Fitting a minibinder to a DUF4387 domain

A phenylalanine on a strand of the target, a DUF4387 domain-containing protein from Synergistales, offers its aromatic ring to a 70-residue helical minibinder. Structures and binding changes alike come from computation; nothing here is measured.

Target sequence: MKTMNICSLARTIRSKNAGSFMITLEIIFADRQVYERVKQSGAVTQKAIADAYRLPEDKILDFMFFDPGMGIKANIKRNIPSGGPGETDVYGCQQYAPLFSLEVPWEE

Starting binder: PKISDKERKVYAELAREVAKAKPGTGNAEKFASLAKRLEKSDSEEIKQELFDALDENDLDFSHELKYALN

This is the structural model for those sequences.
Amino acid sequence: MKTMNICSLARTIRSKNAGSFMITLEIIFADRQVYERVKQSGAVTQKAIADAYRLPEDKILDFMFFDPGMGIKANIKRNIPSGGPGETDVYGCQQYAPLFSLEVPWEE
Amino acid sequence: PKISDKERKVYAELAREVAKAKPGTGNAEKFASLAKRLEKSDSEEIKQELFDALDENDLDFSHELKYALN
């Protein structure tokens, strides 16, 4: 099955710190048909994000598709506080990298 | 002050989606109530209540709303 990486399909993939123990993630698309195709594919789910981050599914909170903004939102609850010991990205701006593992079925 | 019909509909949809999301907010009933109120009213005060509730729950949709309203 041919797939396309989420990075090739999205306009923007971002992360930032949200509170002391959370990182907010967003994936935003530019094209309505691309967004709908990604949404309908089932490739991006709470479980898929949890697997990409190697976290239990219940650490992925507030997962949603927000159709008016052509966006996918989720919050990740972590054991290491944002900017705490062991954190190398104190602003959370590079925490989106595990999302790059997401592959979307894409024929033609 | 009033919000536009487009803004009102987008904000109502946001409130509905937040109410449906898996627990991280703990405020599903509050957001569901805001969604219903936004279906009936173009009040700037209800909009402000929505944004206050989002802030209290560490939910930032400024980016998504920019694309939804522009």
């Amino acid at each position: 099955m041919k797939t396309m990486n989420i990075c090739s399909l999205a306009r923007t993939i971002r992360s930032k710190n949200a509170g002391s123990f959370m990182i907010t993630l967003e994936i935003i698309f530019a094209d309505r048909q691309v967004y709908e195709r990604v949404k309908q594919s089932g490739a991006v789910t709470q479980k898929a994000i949890a697997d990409a981050y190697r976290l239990p599914e219940d650490k992925i909170l507030d997962f949603m598709f927000f159709d008016p903004g052509m966006g996918i939102k989720a919050n990740i609850k972590r054991n290491i506080p944002s900017g705490g010991p062991g954190e190398t990205d104190v602003y959370g701006c590079q925490q989106y990298a595990p999302l790059f593992s997401l592959e979307v079925p894409w024929e033609e | 002050p009033k919000i536009s019909d487009k803004e009102r509909k987008v904000y109502a949809e946001l409130a509905r989606e937040v109410a449906k999301a898996k627990p991280g907010t703990g405020n599903a009933e509050k957001f569901a109530s805001l969604a219903k109120r936004l279906e009936k009213s173009d009040s700037e005060e209800i909009k402000q209540e929505l944004f206050d509730a989002l802030d209290e729950n560490d939910l930032d949709f400024s980016h998504e709303l920019k694309y939804a309203l522009n």

That ring is target Phe66, which, with nearby Pro68, meets the binder's first and fourth helices. Every edit is to the binder, and each mutant is built from and compared with the current lead, initially the starting design.

1. Problem: How is predicted binding affected by p.Phe61Gln? Solution: Negatively. In the loop before the binder's fourth helix, Phe61 rests against target Met64 and Lys73. Glutamine keeps only Lys73, and binder Val10 and His63 lose some packing. A polar amide seems a poor substitute for a ring beside methionine.

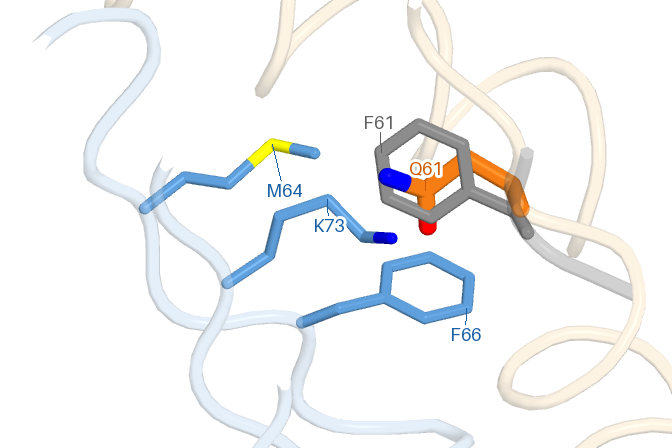
The p.Phe61Gln site near target Met64, Phe66 and Lys73, with the old side chain gray, the new one orange and target residues blue. In every panel, a dashed line is a polar contact in that particular model; the description keeps to bonds found in a majority of the models.

2. Problem: What is the expected binding outcome of p.Glu13Ile? Solution: Probably improved binding. On the first helix, Glu13 touches target Phe66 and Pro68 but brings its negative charge near target Asp67. Isoleucine keeps the packing and presumably relieves the repulsion. Binder Pro23 also gains contact with target Leu61 and Asp62, and binder Thr25 with target Met22. This becomes the current lead.

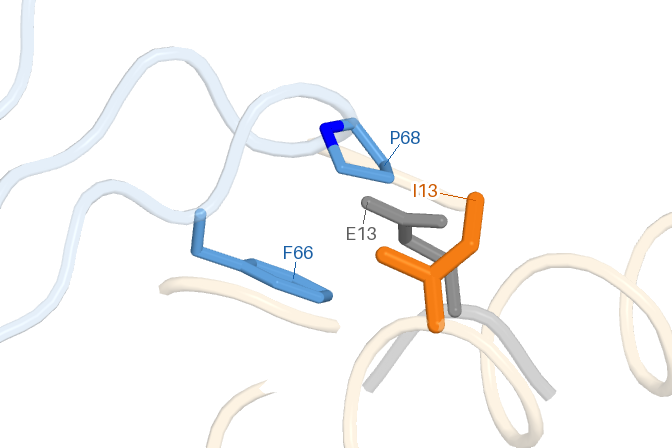
The p.Glu13Ile edit beside target Phe66 and Pro68.

3. Problem: How does p.Ile13Glu + p.Leu34Ile + p.Asp58Gly + p.His63Glu stack up against the current lead on predicted binding? Solution: Behind it. Glu13 restores the like-charge pairing and loses target Phe66. Glu63 trades histidine's hydrogen bonds to target Arg14 and Glu26 for contact with Ile28. Position 34 stays clear of the target, Gly58 merely grazes it, and the new Pro23 and Thr25 contacts vanish. The blame cannot be apportioned.

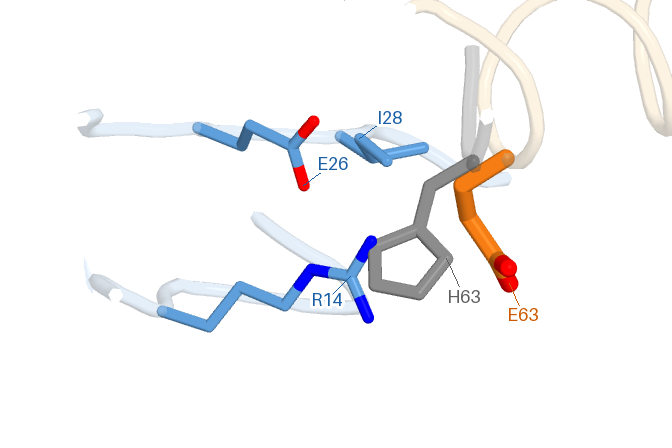
The p.His63Glu edit among target Arg14, Glu26 and Ile28.

4. Problem: Is p.Tyr67Ser worth pursuing for binding? Solution: Not on this showing; predicted binding is about unchanged. On the fourth helix, tyrosine leans on target Arg11 and Ile28, whereas serine touches target Gly69 and hydrogen-bonds to its backbone. The binder's Pro23 and Thr25 contacts disappear too, so gains and losses may cancel. The current lead stays.

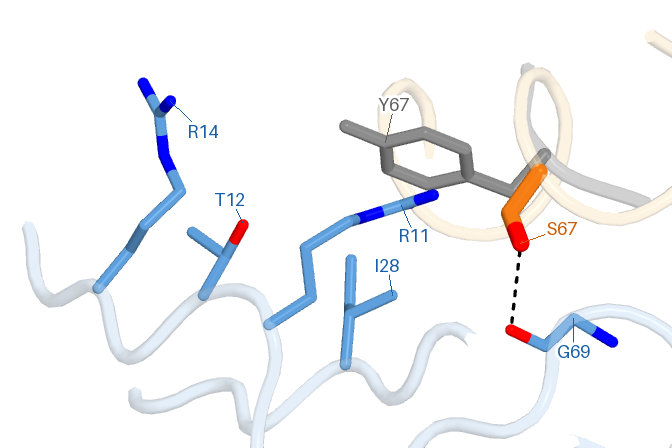
The p.Tyr67Ser edit near target Arg11, Ile28 and Gly69.

5. Problem: Would p.Leu14Ile + p.Pro23Met + p.Gly24Val + p.Phe61Glu outcompete the current lead for the target? Solution: No, it is predicted to lose badly. No reliable complex emerges, so the new contacts are unknown. The edits disturb Leu14 at target Phe66, the Pro23–Gly24 loop at target Asp62, and Phe61 at target Met64; any could contribute.

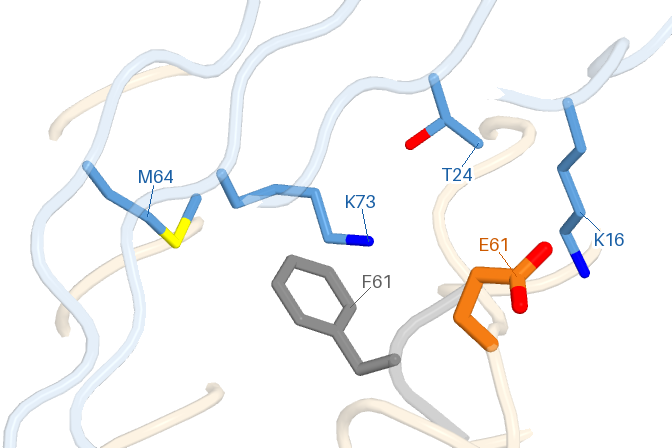
The p.Phe61Glu edit, overlaid on the earlier design's pose, near target Lys16, Met64 and Lys73.

6. Problem: How is predicted binding affected by p.Asp58Gln? Solution: Positively. This loop aspartate only brushes target Ala18, Gly19, Met22 and Asn75, while glutamine settles against Met22. A longer, uncharged side chain plausibly suits that nonpolar neighbor. The current lead now carries Ile13 and Gln58.

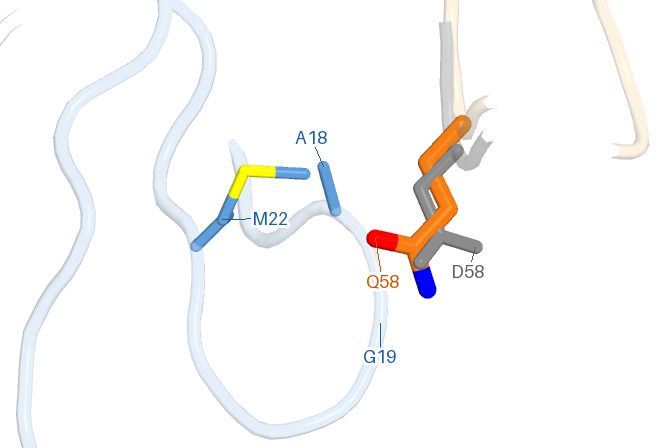
The p.Asp58Gln edit beside target Ala18, Gly19 and Met22.

7. Problem: What is the expected binding outcome of p.Asp5Glu + p.Gln58Asp + p.Ser62Thr + p.Tyr67Ser? Solution: Probably improved binding. Ser67 again exchanges tyrosine's packing for a hydrogen bond to the target Gly69 backbone. Position 58 gives up target Met22, and positions 5 and 62 have no lasting target contact before or after. Since serine alone was neutral earlier, the contacts leave this gain unexplained. All four edits enter the current lead, alongside Ile13.

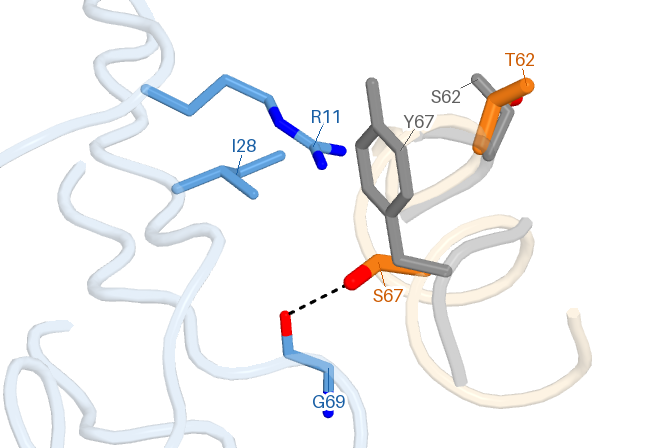
The p.Ser62Thr + p.Tyr67Ser edits, with target Arg11, Ile28 and Gly69.

8. Problem: How does p.Leu65Gly stack up against the current lead on predicted binding? Solution: Far behind it. Leu65 presses on target Phe66 from the fourth helix; with glycine, the model finds no convincing placement. Removing the side chain probably leaves a cavity, and glycine may also loosen the helix.

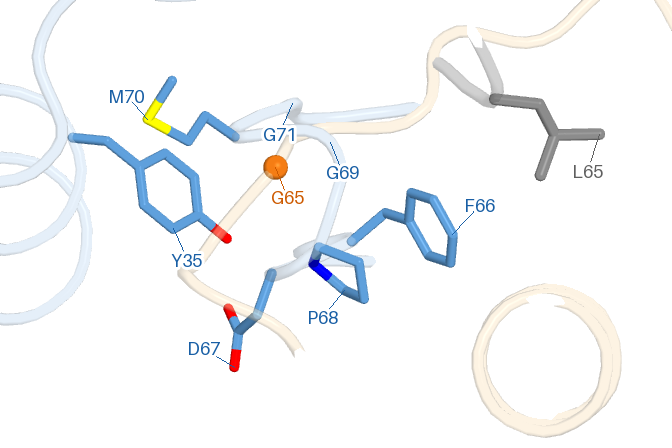
The p.Leu65Gly edit, overlaid on the earlier design's pose, near target Phe66, Asp67 and Pro68.

9. Problem: Is p.Phe61Thr worth pursuing for binding? Solution: No, it is predicted to bind far worse, and its docking is uncertain. Small, polar threonine probably cannot cover target Met64 and Lys73 as the ring does, which fits the earlier glutamine result.

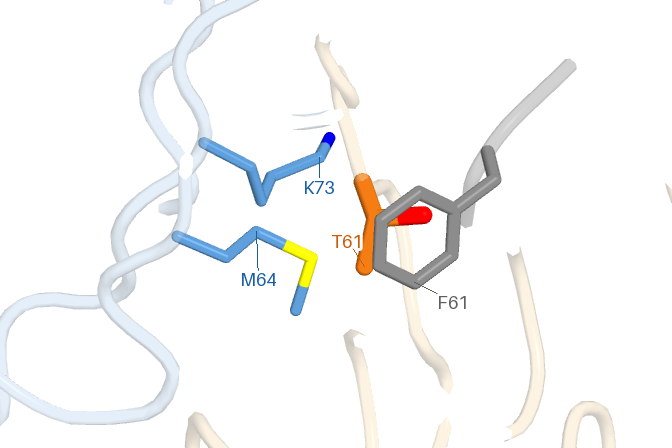
The p.Phe61Thr edit, overlaid on the earlier design's pose, beside target Met64 and Lys73.

10. Problem: Would p.Leu14Ile outcompete the current lead for the target? Solution: No, the prediction has it losing by a wide margin. Both isomers touch target Phe66 from the first helix, but with isoleucine, binder Leu65 loses that ring, Val10 loses target Pro68, and His63 loses packing against target Glu26. Branching nearer the backbone may shift how the helices sit.

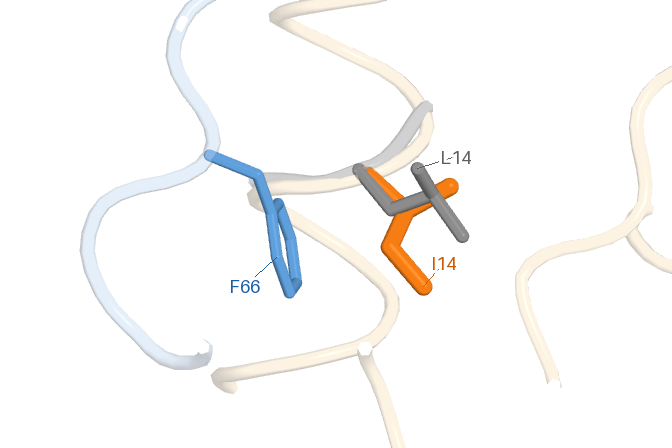
The p.Leu14Ile edit against target Phe66.

11. Problem: How is predicted binding affected by p.Val10Arg + p.Glu17Gln + p.Asp60Gln + p.Phe61Thr? Solution: Very negatively, with no trustworthy complex to inspect. In the current lead, Val10 meets target Phe66 and Pro68, Glu17 meets target Met64, and Asp60 forms a salt bridge with target Lys16. Because p.Phe61Thr alone causes a similar collapse, we learn little about the other edits.

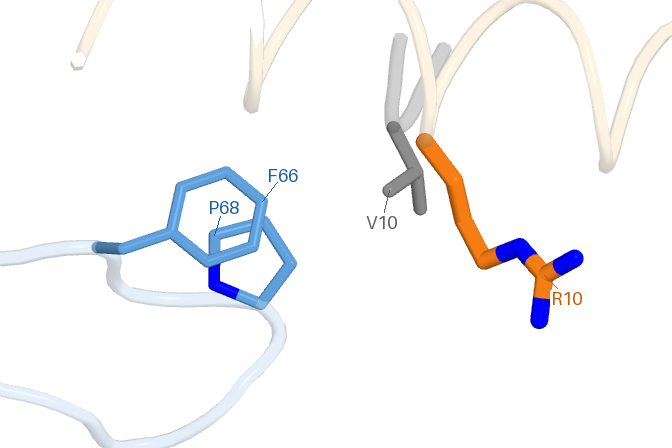
The p.Val10Arg edit, overlaid on the earlier design's pose, near target Phe66 and Pro68.

12. Problem: What is the expected binding outcome of p.Ser67Ala? Solution: Probably diminished binding. Alanine still touches target Gly69 but lacks the hydroxyl that bonds to its backbone. A small residue here apparently needs that bond to make up for the packing tyrosine offered.

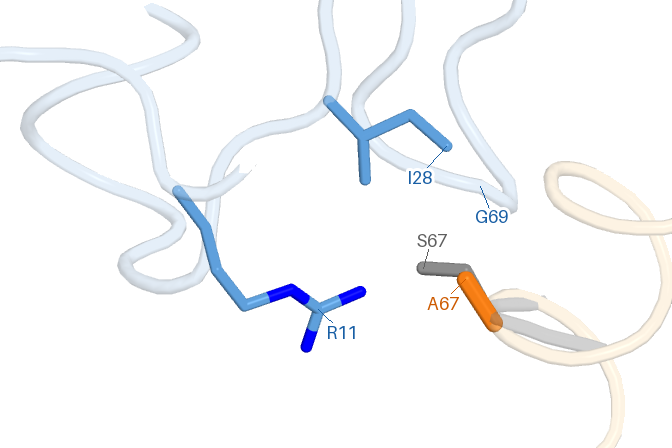
The p.Ser67Ala edit near target Arg11, Ile28 and Gly69.

13. Problem: How does p.Ile13Asn + p.Thr25Arg + p.Phe61Gln + p.Glu64Gln stack up against the current lead on predicted binding? Solution: Far behind, and without a dependable binding mode. Polar amides replace the nonpolar Ile13 and Phe61. The edits also remove the Thr25 hydroxyl, by now hydrogen-bonded to target Asp62, and the Glu64 charge that pairs with target Lys73. No single cause is isolated.

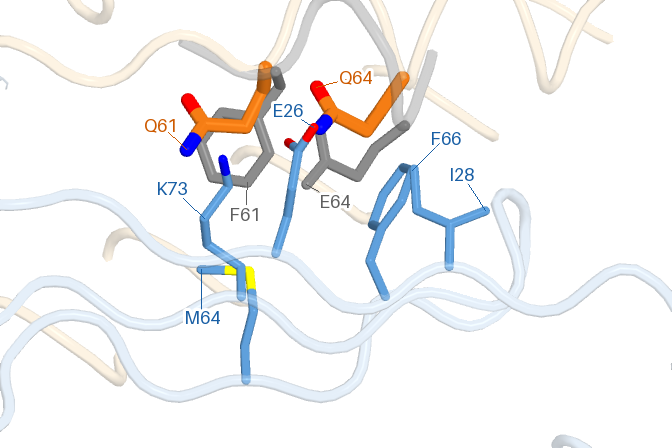
The p.Phe61Gln + p.Glu64Gln edits, overlaid on the earlier design's pose, near target Glu26, Met64, Phe66 and Lys73.

14. Problem: Is p.Lys22Arg + p.Asp60Val + p.His63Trp + p.Glu64Asp worth pursuing for binding? Solution: No, modelled binding is much worse. Where Lys22 skims target Gln46, arginine gains a salt bridge to target Asp62. But Val60 loses the bridge to target Lys16, Trp63 loses the hydrogen bonds to target Arg14 and Glu26, and the shorter Asp64 loses the Lys73 bridge while staying near Glu26. Binder Ile13 and Pro23 shed contacts too. Together, the losses seem to outweigh the gain.

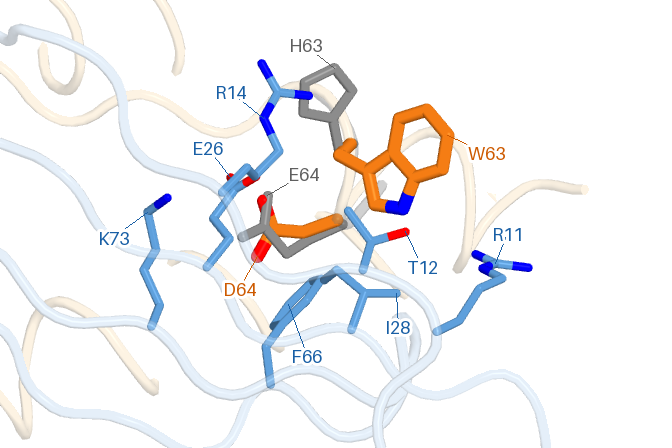
The p.His63Trp + p.Glu64Asp edits among target Arg14, Glu26, Phe66 and Lys73.

15. Problem: Would p.Glu64Leu outcompete the current lead for the target? Solution: No, plausibly it would lose. On the fourth helix, Glu64 sits near the like-charged target Glu26 yet pairs with Lys73. Leucine removes the repulsion and touches target Glu26, Ile28, Phe66, Gly71 and Lys73, but the salt bridge goes, as does binder His63's hydrogen bond to Glu26. The polar network appears to matter more than extra packing.

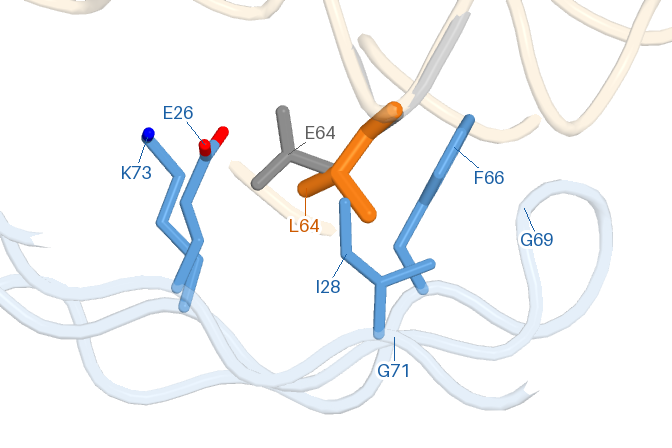
The p.Glu64Leu edit among target Glu26, Ile28, Phe66 and Lys73.

16. Problem: How is predicted binding affected by p.Val10Ala? Solution: It isn't, really. Valine on the first helix lies against target Phe66 and Pro68, which alanine scarcely reaches. That contact seems dispensable, perhaps because binder Ile13 covers the same patch. The current lead keeps valine.

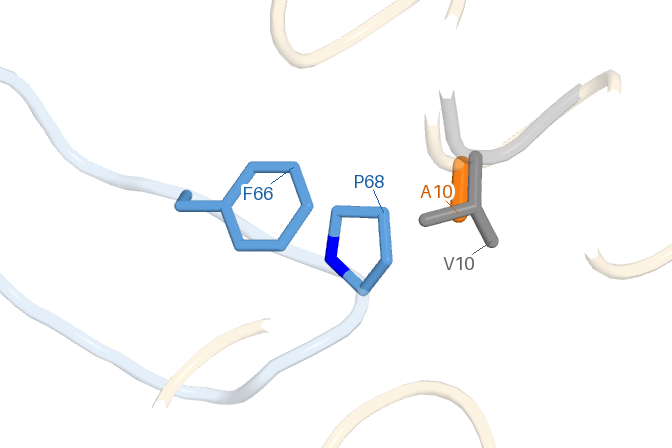
The p.Val10Ala edit beside target Phe66 and Pro68.

17. Problem: What is the expected binding outcome of p.Glu64Phe? Solution: Probably greatly diminished binding, with no credible complex. Like leucine, phenylalanine cannot form the salt bridge to target Lys73, and its rigid ring may also crowd the space between target Glu26 and Phe66.

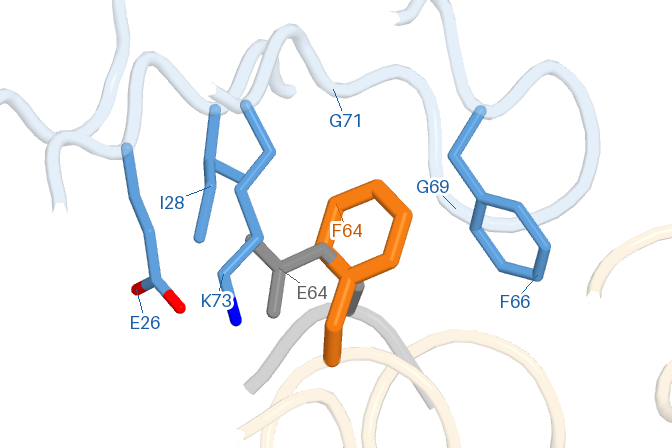
The p.Glu64Phe edit, overlaid on the earlier design's pose, near target Glu26, Phe66 and Lys73.

The best design is mutant 7, which differs from the start by p.Asp5Glu + p.Glu13Ile + p.Ser62Thr + p.Tyr67Ser. It is predicted to bind far better than the start, with a confidently modelled interface.

Final binder: PKISEKERKVYAILAREVAKAKPGTGNAEKFASLAKRLEKSDSEEIKQELFDALDENDLDFTHELKSALN

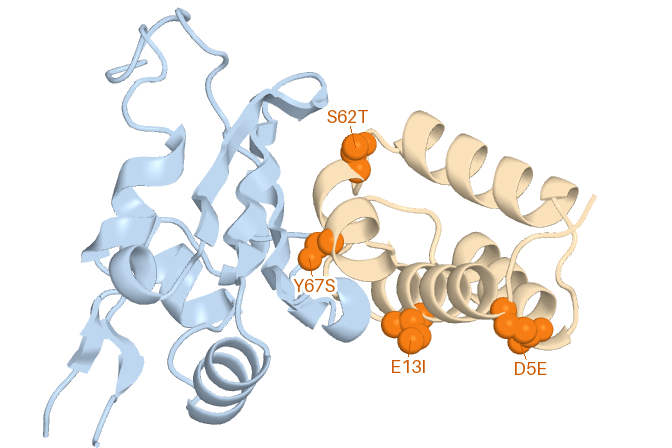
The final complex, with the target pale blue, the binder pale orange and side chains that differ from the start as orange spheres.

So what does this target want? Around target Phe66, the predictions favor nonpolar side chains of a particular shape: isoleucine at binder position 13 and leucine at 14 and 65, with latitude for alanine at 10. They favor binder Phe61 against target Met64 and Lys73. Among polar contacts, they favor Glu64 paired with target Lys73 and, if position 67 is small, a hydroxyl for the target Gly69 backbone. Binder Asp60 at target Lys16, His63 at target Arg14 and Glu26, and Pro23 and Thr25 at target Asp62 look worth keeping, though none is tested alone. The predictions argue against an acid at binder position 13, isoleucine at 14, polar replacements at 61, hydrophobic ones at 64 and glycine at 65.